The target is the VPS28 C-terminal domain-containing protein from Enterobacterales.

Target sequence: MTGWHLKLWRKSMLWKRERAATELGVSLRTYKSYENAKEVKRAVGLATVTLSLISMMPTLKTEQVSRERLVQLLGEMTESVNTEG

Starting nanobody, numbered sequentially along the chain: EVQLVESGGGLVQPGGSLTLSCAASGFSISFYTMAWYRQAPGKKRELVAGILSSGTTKYMDSVKGRFTISRDNAKNSVYLQMNSLRAEDTAVYYCATIPLFRPGGGPYAPTELWGQGTLVTVSS

Predicted structure:
């Protein structure tokens, strides 16, 4: 995952950098360095998937979602951090 | 085929109101952050309002208290209620997705799907 992907993810959450730094448990300066990096560490990528899933939980609780659709959604969410070769 | 189609733009007097609608087809908006952007002549496109799948909203400062974004996942639609319109609100308004994960099988992008836009003109 690149720093550019991280920036896109943050925008999809409608967060400023300060909020994203807080949610990732890092300083604002460290977070800004992540967005400017060519590659961010894997732990950050995994955290973005988790935070995205948390943001979807209210919708998952209220909508009728088939097993097939849920598997597709989870597959799409984890693909960006998948280490497949 | 996937589309976003905006409607509801038009000419309105200052202080007036409009409701913009955005209908999505070919995909479900349920798990996407949806947004309204606008672009005035000679200016950059700017985020007006966004709404998470959870219903959490954000607004640019100049529209806060005047505009309301909403979503209806059952109708696969997003709305922008615009009240107390001002001349500076004149712009083409675009509906867009902001993907939370890898959309379309490629890298993340700020917005991957845009509508054609709907013109809002606020003039006496």
């Amino acid at each position: 995952m690149t720093g550019w992907h991280l920036k896109l993810w943050r925008k999809s959450m409608l967060w400023k950098r300060e909020r994203a730094a807080t949610e990732l448990g890092v300083s604002l300066r460290t977070y800004k360095s992540y967005e400017n990096a060519k590659e961010v560490k894997r732990a950050v990528g995994l955290a973005t998937v988790t935070l995205s899933l948390i943001s979807m939980m209210p919708t998952l609780k209220t909508e009728q979602v088939s097993r097939e659709r849920l598997v597709q959604l989870l597959g799409e969410m984890t693909e960006s951090v998948n280490t497949e070769g | 085929e996937v589309q976003l189609v905006e409607s509801g733009g038009g000419l309105v007097q200052p202080g007036g109101s409009l409701t913009l609608s955005c209908a999505a087809s070919g995909f479900s908006i349920s798990f996407y952050t949806m947004a309204w952007y606008r672009q005035a002549p000679g200016k950059k496109r700017e985020l007006v309002a966004g709404i998470l799948s959870s219903g959490t909203t954000k607004y640019m400062d100049s529209v806060k208290g005047r505009f309301t974004i909403s979503r209806d996942n059952a109708k696969n639609s997003v709305y922008l209620q615009m009240n107390s319109l001002r001349a500076e609100d004149t712009a083409v308004y675009y509906c867009a997705t902001i993907p939370l994960f890898r959309p379309g099988g490629g890298p993340y992008a700020p917005t991957e799907l845009w509508g054609q836009g709907t013109l809002v003109t606020v003039s006496s």

All structures and binding outcomes here are computed, not measured, with designs compared by how a model scores their interfaces.

Step 1 makes two binder substitutions, F31H in CDR1 and A109L in CDR3, and predicted binding is much weaker. In the parent, meaning the best design so far, Phe31 nestles among the target's Met56, Thr59, Leu60, Val65 and Leu73, while Ala109 has no consistent partner. The variant cannot be placed reliably. A polar histidine probably suits this greasy patch poorly, though Leu109 may share the blame.

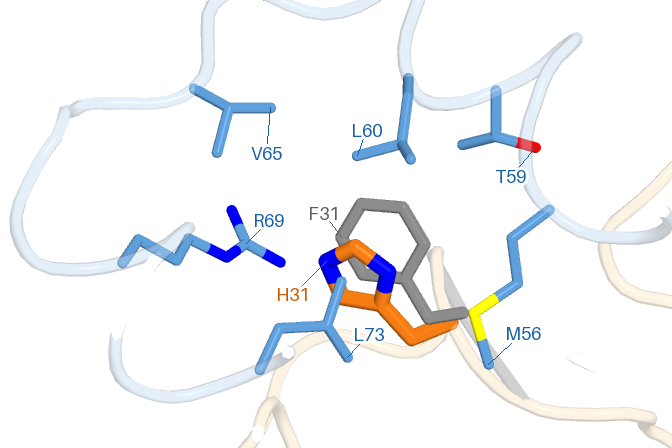
F31H overlaid on the parent's pose near target Met56, Leu60, Val65 and Leu73, with the old side chain gray, the new one orange and target residues blue. The close-ups each come from a single predicted structure, whose polar contacts are dashed; the description keeps to bonds found in a majority of the models.

Step 2, T56F in CDR2, leaves predicted binding essentially unchanged. Threonine and phenylalanine both merely graze target Leu14, so the ring apparently finds little surface to bury. The parent stays.

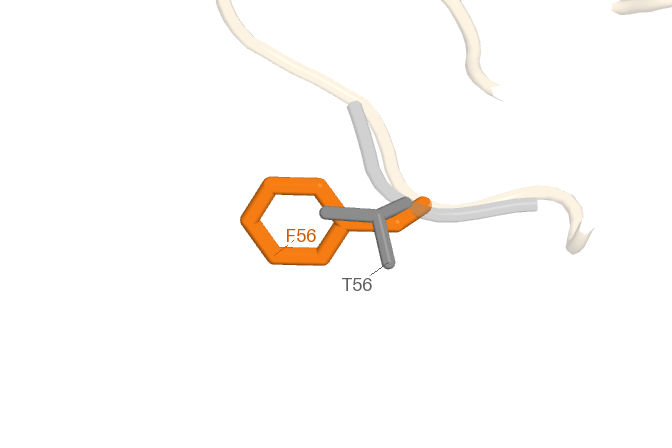
T56F, with no target residue close enough to draw.

Step 3 tries S53E in CDR2, for a predicted loss. The backbone of Ser53 hydrogen-bonds to target Thr59, and the variant has no dependable pose. Glutamate could make the same backbone bond, which suggests that its length or charge is the trouble.

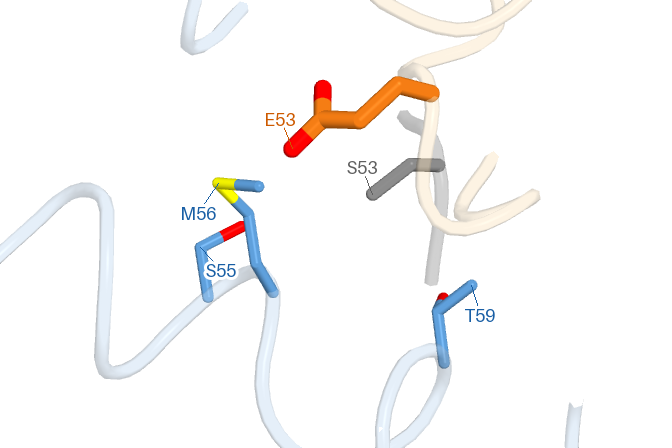
S53E beside target Ser55, Met56 and Thr59.

Step 4 combines S30K in CDR1 with P107N and Y108L in CDR3, and predicted binding is stronger. Where Ser30 only brushes target Thr59 and Glu63, Lys30 lies against Glu63, plausibly helped by its reach and opposite charge. Position 107 stays unengaged, and 108 loses a faint contact with target His5. Elsewhere, binder Ile98 gains target Leu8 and Lys11, and binder Glu112 gains Leu8, while framework Asn73 loses its hydrogen bond to target Glu63. No substitution is isolated, and all three pass into the new parent.

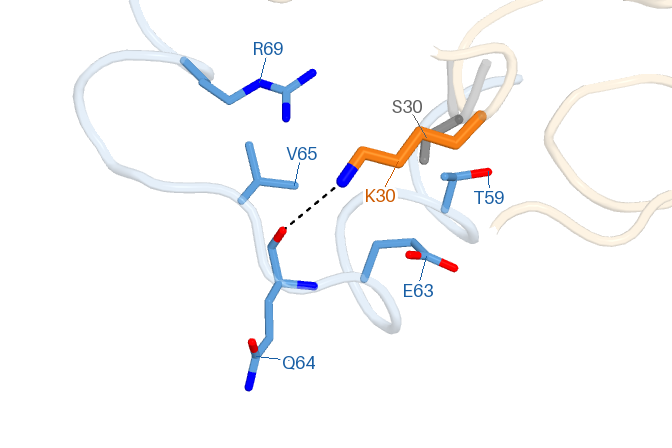
S30K near target Thr59, Glu63 and Gln64.

Step 5 pairs T56Y in CDR2 with I98D in CDR3 and is predicted to destabilize the complex greatly. Thr56 has no steady partner, but Ile98 rests on Leu8, Lys11 and Ser12 of a target helix. The model finds no convincing arrangement for the variant, and the charge at 98 is the likelier cause.

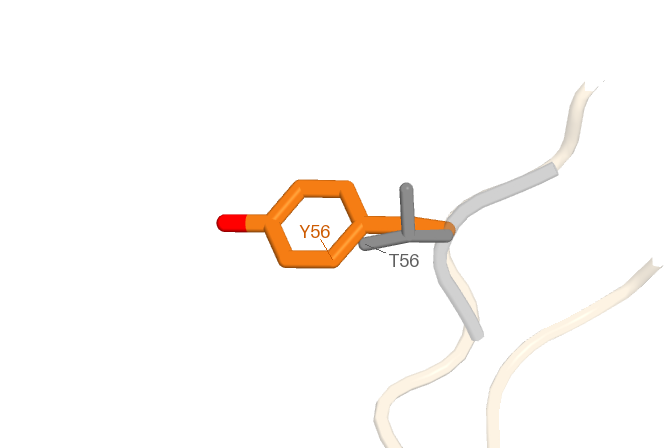
T56Y overlaid on the parent's pose, with no target residue within drawing range.

Step 6, F101L in CDR3, brings a large predicted loss. Phe101 lies against target Leu73, Glu76 and Met77, and with leucine the binder's placement becomes uncertain. Hydrophobicity alone seems insufficient, perhaps because leucine lacks the ring's broad face.

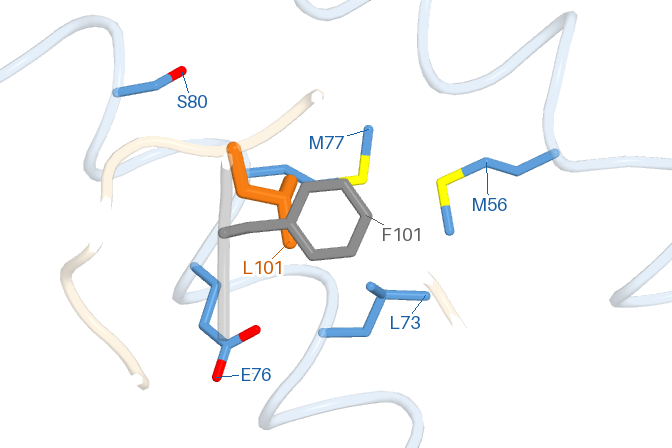
F101L among target Met56, Leu73, Glu76 and Met77.

Step 7 makes I98D alone, which is far inferior by the score. The packing of Ile98 on target Leu8, Lys11 and Ser12 gives way to an unreliable pose, so this substitution suffices for a loss like that of step 5. Burying a carboxylate probably costs more than nearby Lys11 can repay.

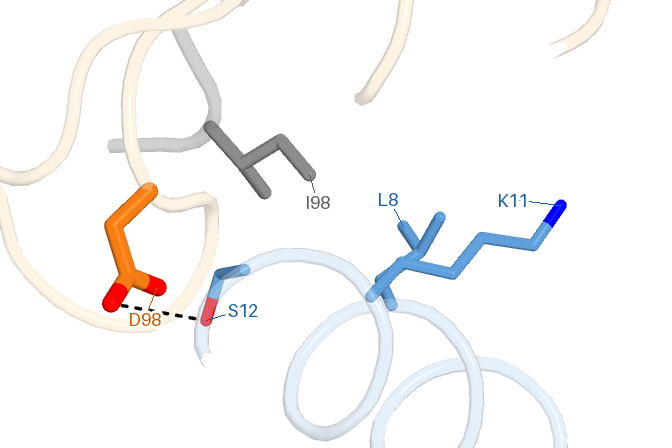
I98D facing target Leu8, Lys11 and Ser12.

In step 8, S53M in CDR2 and P110T in CDR3 weaken predicted binding. In this parent, Ser53 bonds to target Thr59 through both backbone and side chain, while Pro110 skims target Trp4, His5 and Leu8. The variant's contacts are unresolved. Losing either the hydroxyl or proline's rigidity could be responsible.

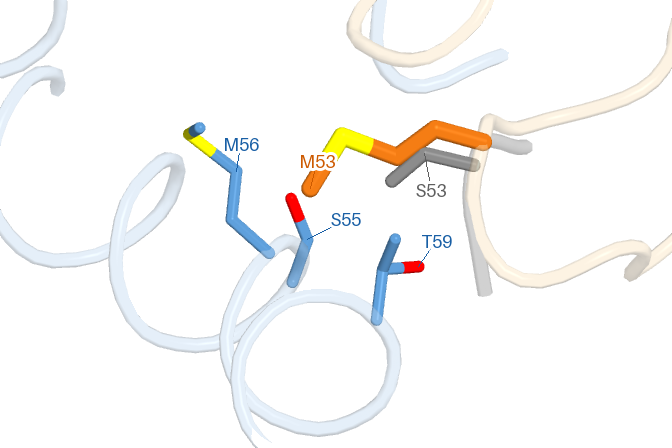
S53M next to target Ser55, Met56 and Thr59.

Step 9 introduces G50V in CDR2, and predicted binding is far weaker. Gly50 makes only glancing contact with target Leu14, yet valine leaves no trustworthy pose. The contacts do not explain this, although there may simply be no room for a branched side chain.

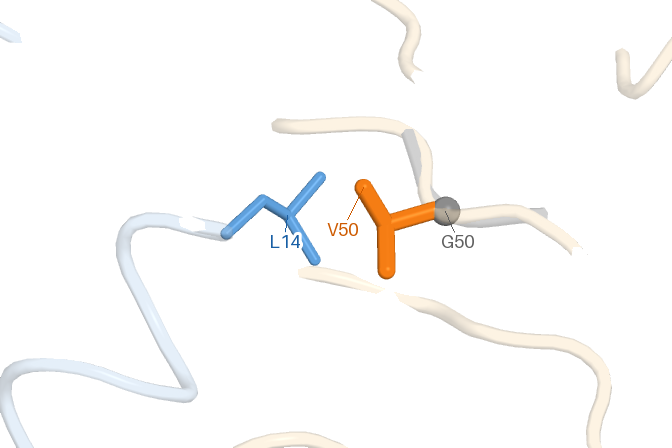
G50V overlaid on the parent's pose by target Leu14.

Step 10 joins G50P in CDR2 to L100G and R102Y in CDR3, at a large predicted loss. In the parent, Gly50 borders target Leu14, Leu100 leans on target Trp9 and Ser12, and Arg102 has no regular partner. The variant cannot be positioned with confidence. Proline may distort the backbone and glycine removes a packing side chain, but the three effects cannot be separated.

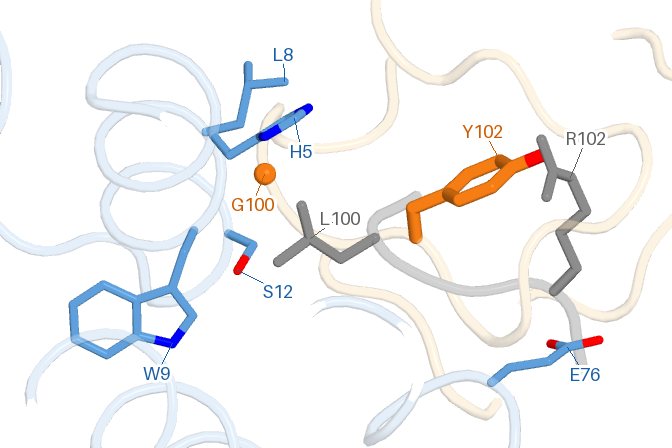
L100G and R102Y overlaid on the parent's pose near target Trp9, Ser12 and Glu76.

Step 11, S53W in CDR2 with G105T in CDR3, is inferior by the score. Gly105 has no lasting target contact, whereas tryptophan removes the Ser53 hydroxyl that bonds to target Thr59. No clear pose emerges. The result fits a preference for serine at 53, though Thr105 could also alter its loop.

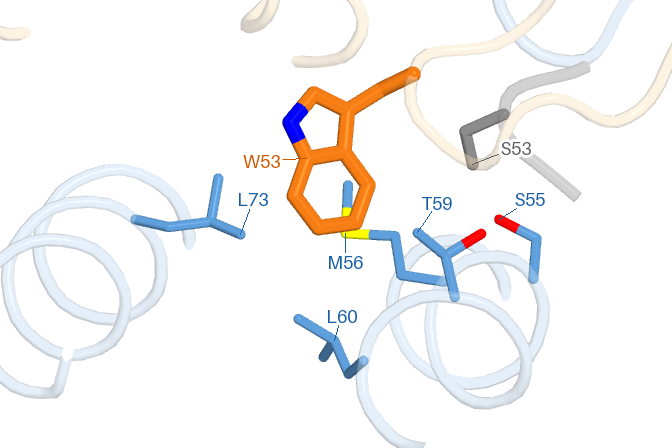
S53W near target Met56, Thr59 and Leu60.

Step 12 changes CDR3 with I98G, P110M and E112Y, and predicted binding is much weaker. The variant, whose placement is uncertain, lacks the Ile98 side chain that covers target Leu8, Lys11 and Ser12. It also gives up the salt bridge from Glu112 to target Lys11, along with the lightly engaged Pro110. Any of these may contribute.

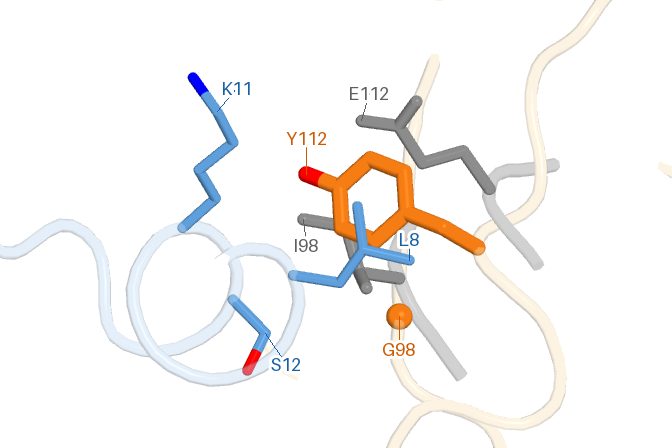
E112Y and I98G beside target Leu8, Lys11 and Ser12.

Step 13 couples S53F in CDR2 with F101H in CDR3 and is predicted to destabilize the complex. Phe53 keeps the backbone bond to target Thr59 and meets Ser55 and Met56, but loses the side-chain bond. His101 leaves the target's Leu73, Glu76 and Met77 for its Trp9, Thr48, Val49 and Ser52, hydrogen-bonding to the last. The new contacts apparently do not make up for the old.

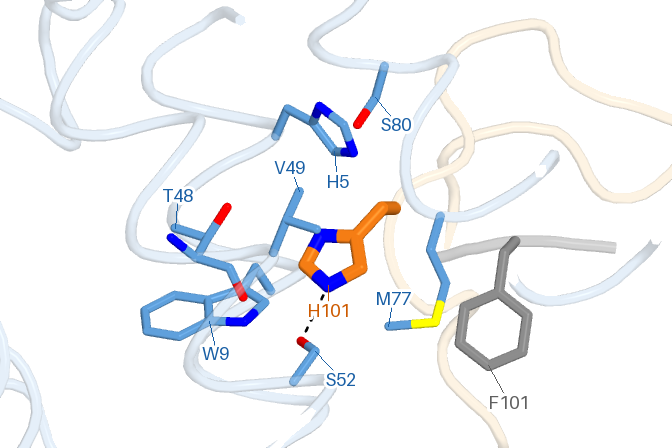
F101H near target Trp9, Thr48, Val49 and Ser52, with the parent overlaid on the new pose.

With step 14, T33V in CDR1 and T111Y in CDR3, comes a large predicted loss. Thr33 hydrogen-bonds to the backbone of target Ser12 and sits against Ser12 and Leu14, while Thr111 just reaches target Trp4. The variant has no reliable pose. Valine keeps threonine's shape without its hydroxyl, a plausible cause, but the bulk of Tyr111 cannot be excluded.

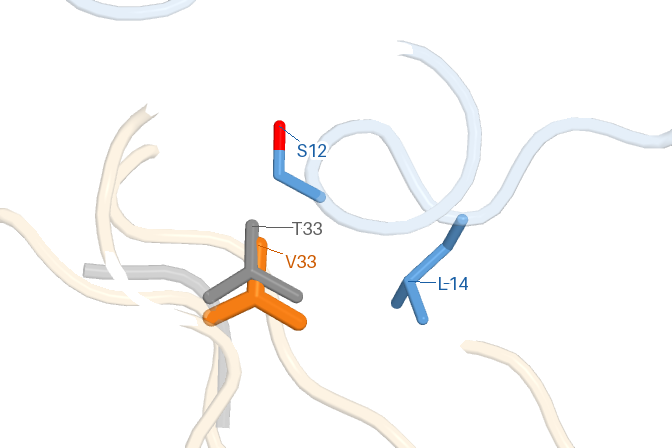
T33V alongside target Ser12 and Leu14.

Step 15 makes P103R in CDR3, still on the parent from step 4, and yields a predicted gain. Pro103 has no steady contact, and Arg103 only brushes target Glu79, but the pose shifts. Binder Leu108 now meets target Glu76 and Glu79, and binder Pro99 meets target Ser12, while Ile98 and Phe101 let go of target Leu8 and Leu73, respectively. A freer loop or a positive charge near this acidic surface may explain the gain. This variant becomes the parent.

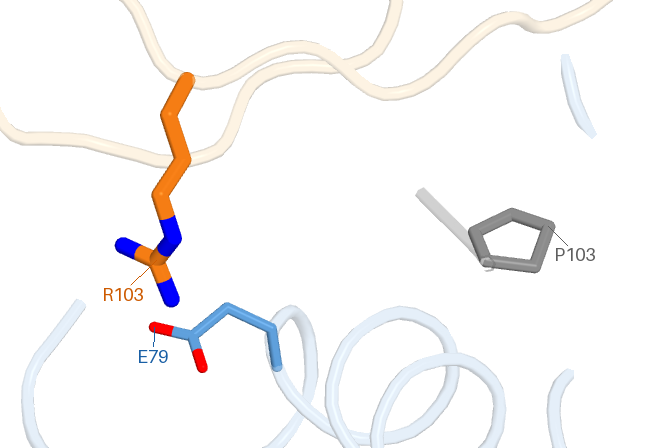
P103R near target Glu79, with the earlier binder overlaid on the new pose.

Step 16 applies N107P and L108Y, restoring two starting residues of CDR3, and is far superior by the score. Unlike Asn107, Pro107 lightly touches target Glu79, and Tyr108 covers Glu76 and Glu79 as leucine does. Around them, binder Arg102 gains a salt bridge to target Glu79, Leu100 reaches target Met77, and Ile98 regains target Leu8. The Pro99 contact and the Glu112 salt bridge are lost. Proline's stiffness and tyrosine's ring may together organize the loop, and both are kept.

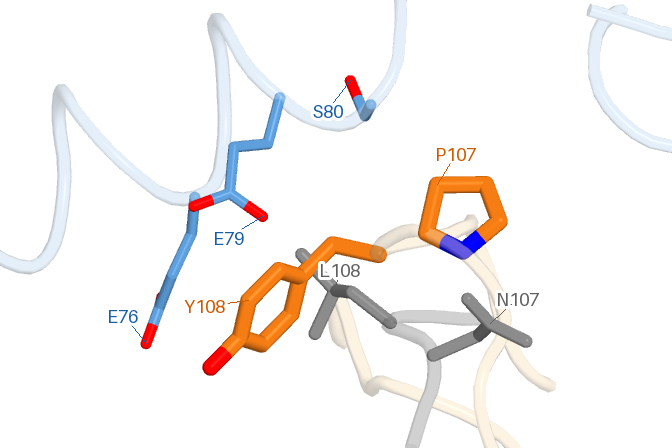
L108Y and N107P by target Glu76, Glu79 and Ser80.

The design from step 16 is the best overall, with a confidently modelled interface and much stronger predicted binding than the start. It differs from the start only by S30K and P103R.

Final sequence: EVQLVESGGGLVQPGGSLTLSCAASGFSIKFYTMAWYRQAPGKKRELVAGILSSGTTKYMDSVKGRFTISRDNAKNSVYLQMNSLRAEDTAVYYCATIPLFRRGGGPYAPTELWGQGTLVTVSS

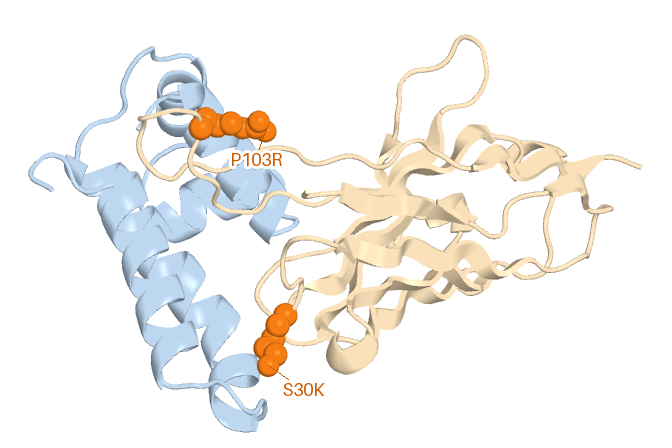
The final complex, with the target pale blue, the binder pale orange and the changed side chains, Lys30 and Arg103, as orange spheres.

Against this target, the predictions favor hydrophobic anchors bordered by small hydrogen-bonding residues. The binder's aromatic Phe31 covers the patch around target Met56, Leu60, Val65 and Leu73, its aliphatic Ile98 covers target Leu8, Lys11 and Ser12, and its Leu52 and Leu100 meet target Leu14 and Met77, respectively. The hydroxyls of binder Thr33 and Ser53 bond to the target's Ser12 backbone and to its Thr59.

They also favor long, basic side chains near the target's acidic residues: binder Lys30 by Glu63, and binder Arg102 and Arg103 by Glu79, supported by Pro107 and Tyr108 as a pair.

The clearest things to avoid in the binder are aspartate at 98, glutamate at 53, valine at 50 and leucine at 101, although Phe101 is not among the final pose's main contacts. On the less direct evidence of combined substitutions, the predictions also disfavor bulk at 53, a polar ring at 31, losing the hydroxyl at 33, and glycine at 98 or 100.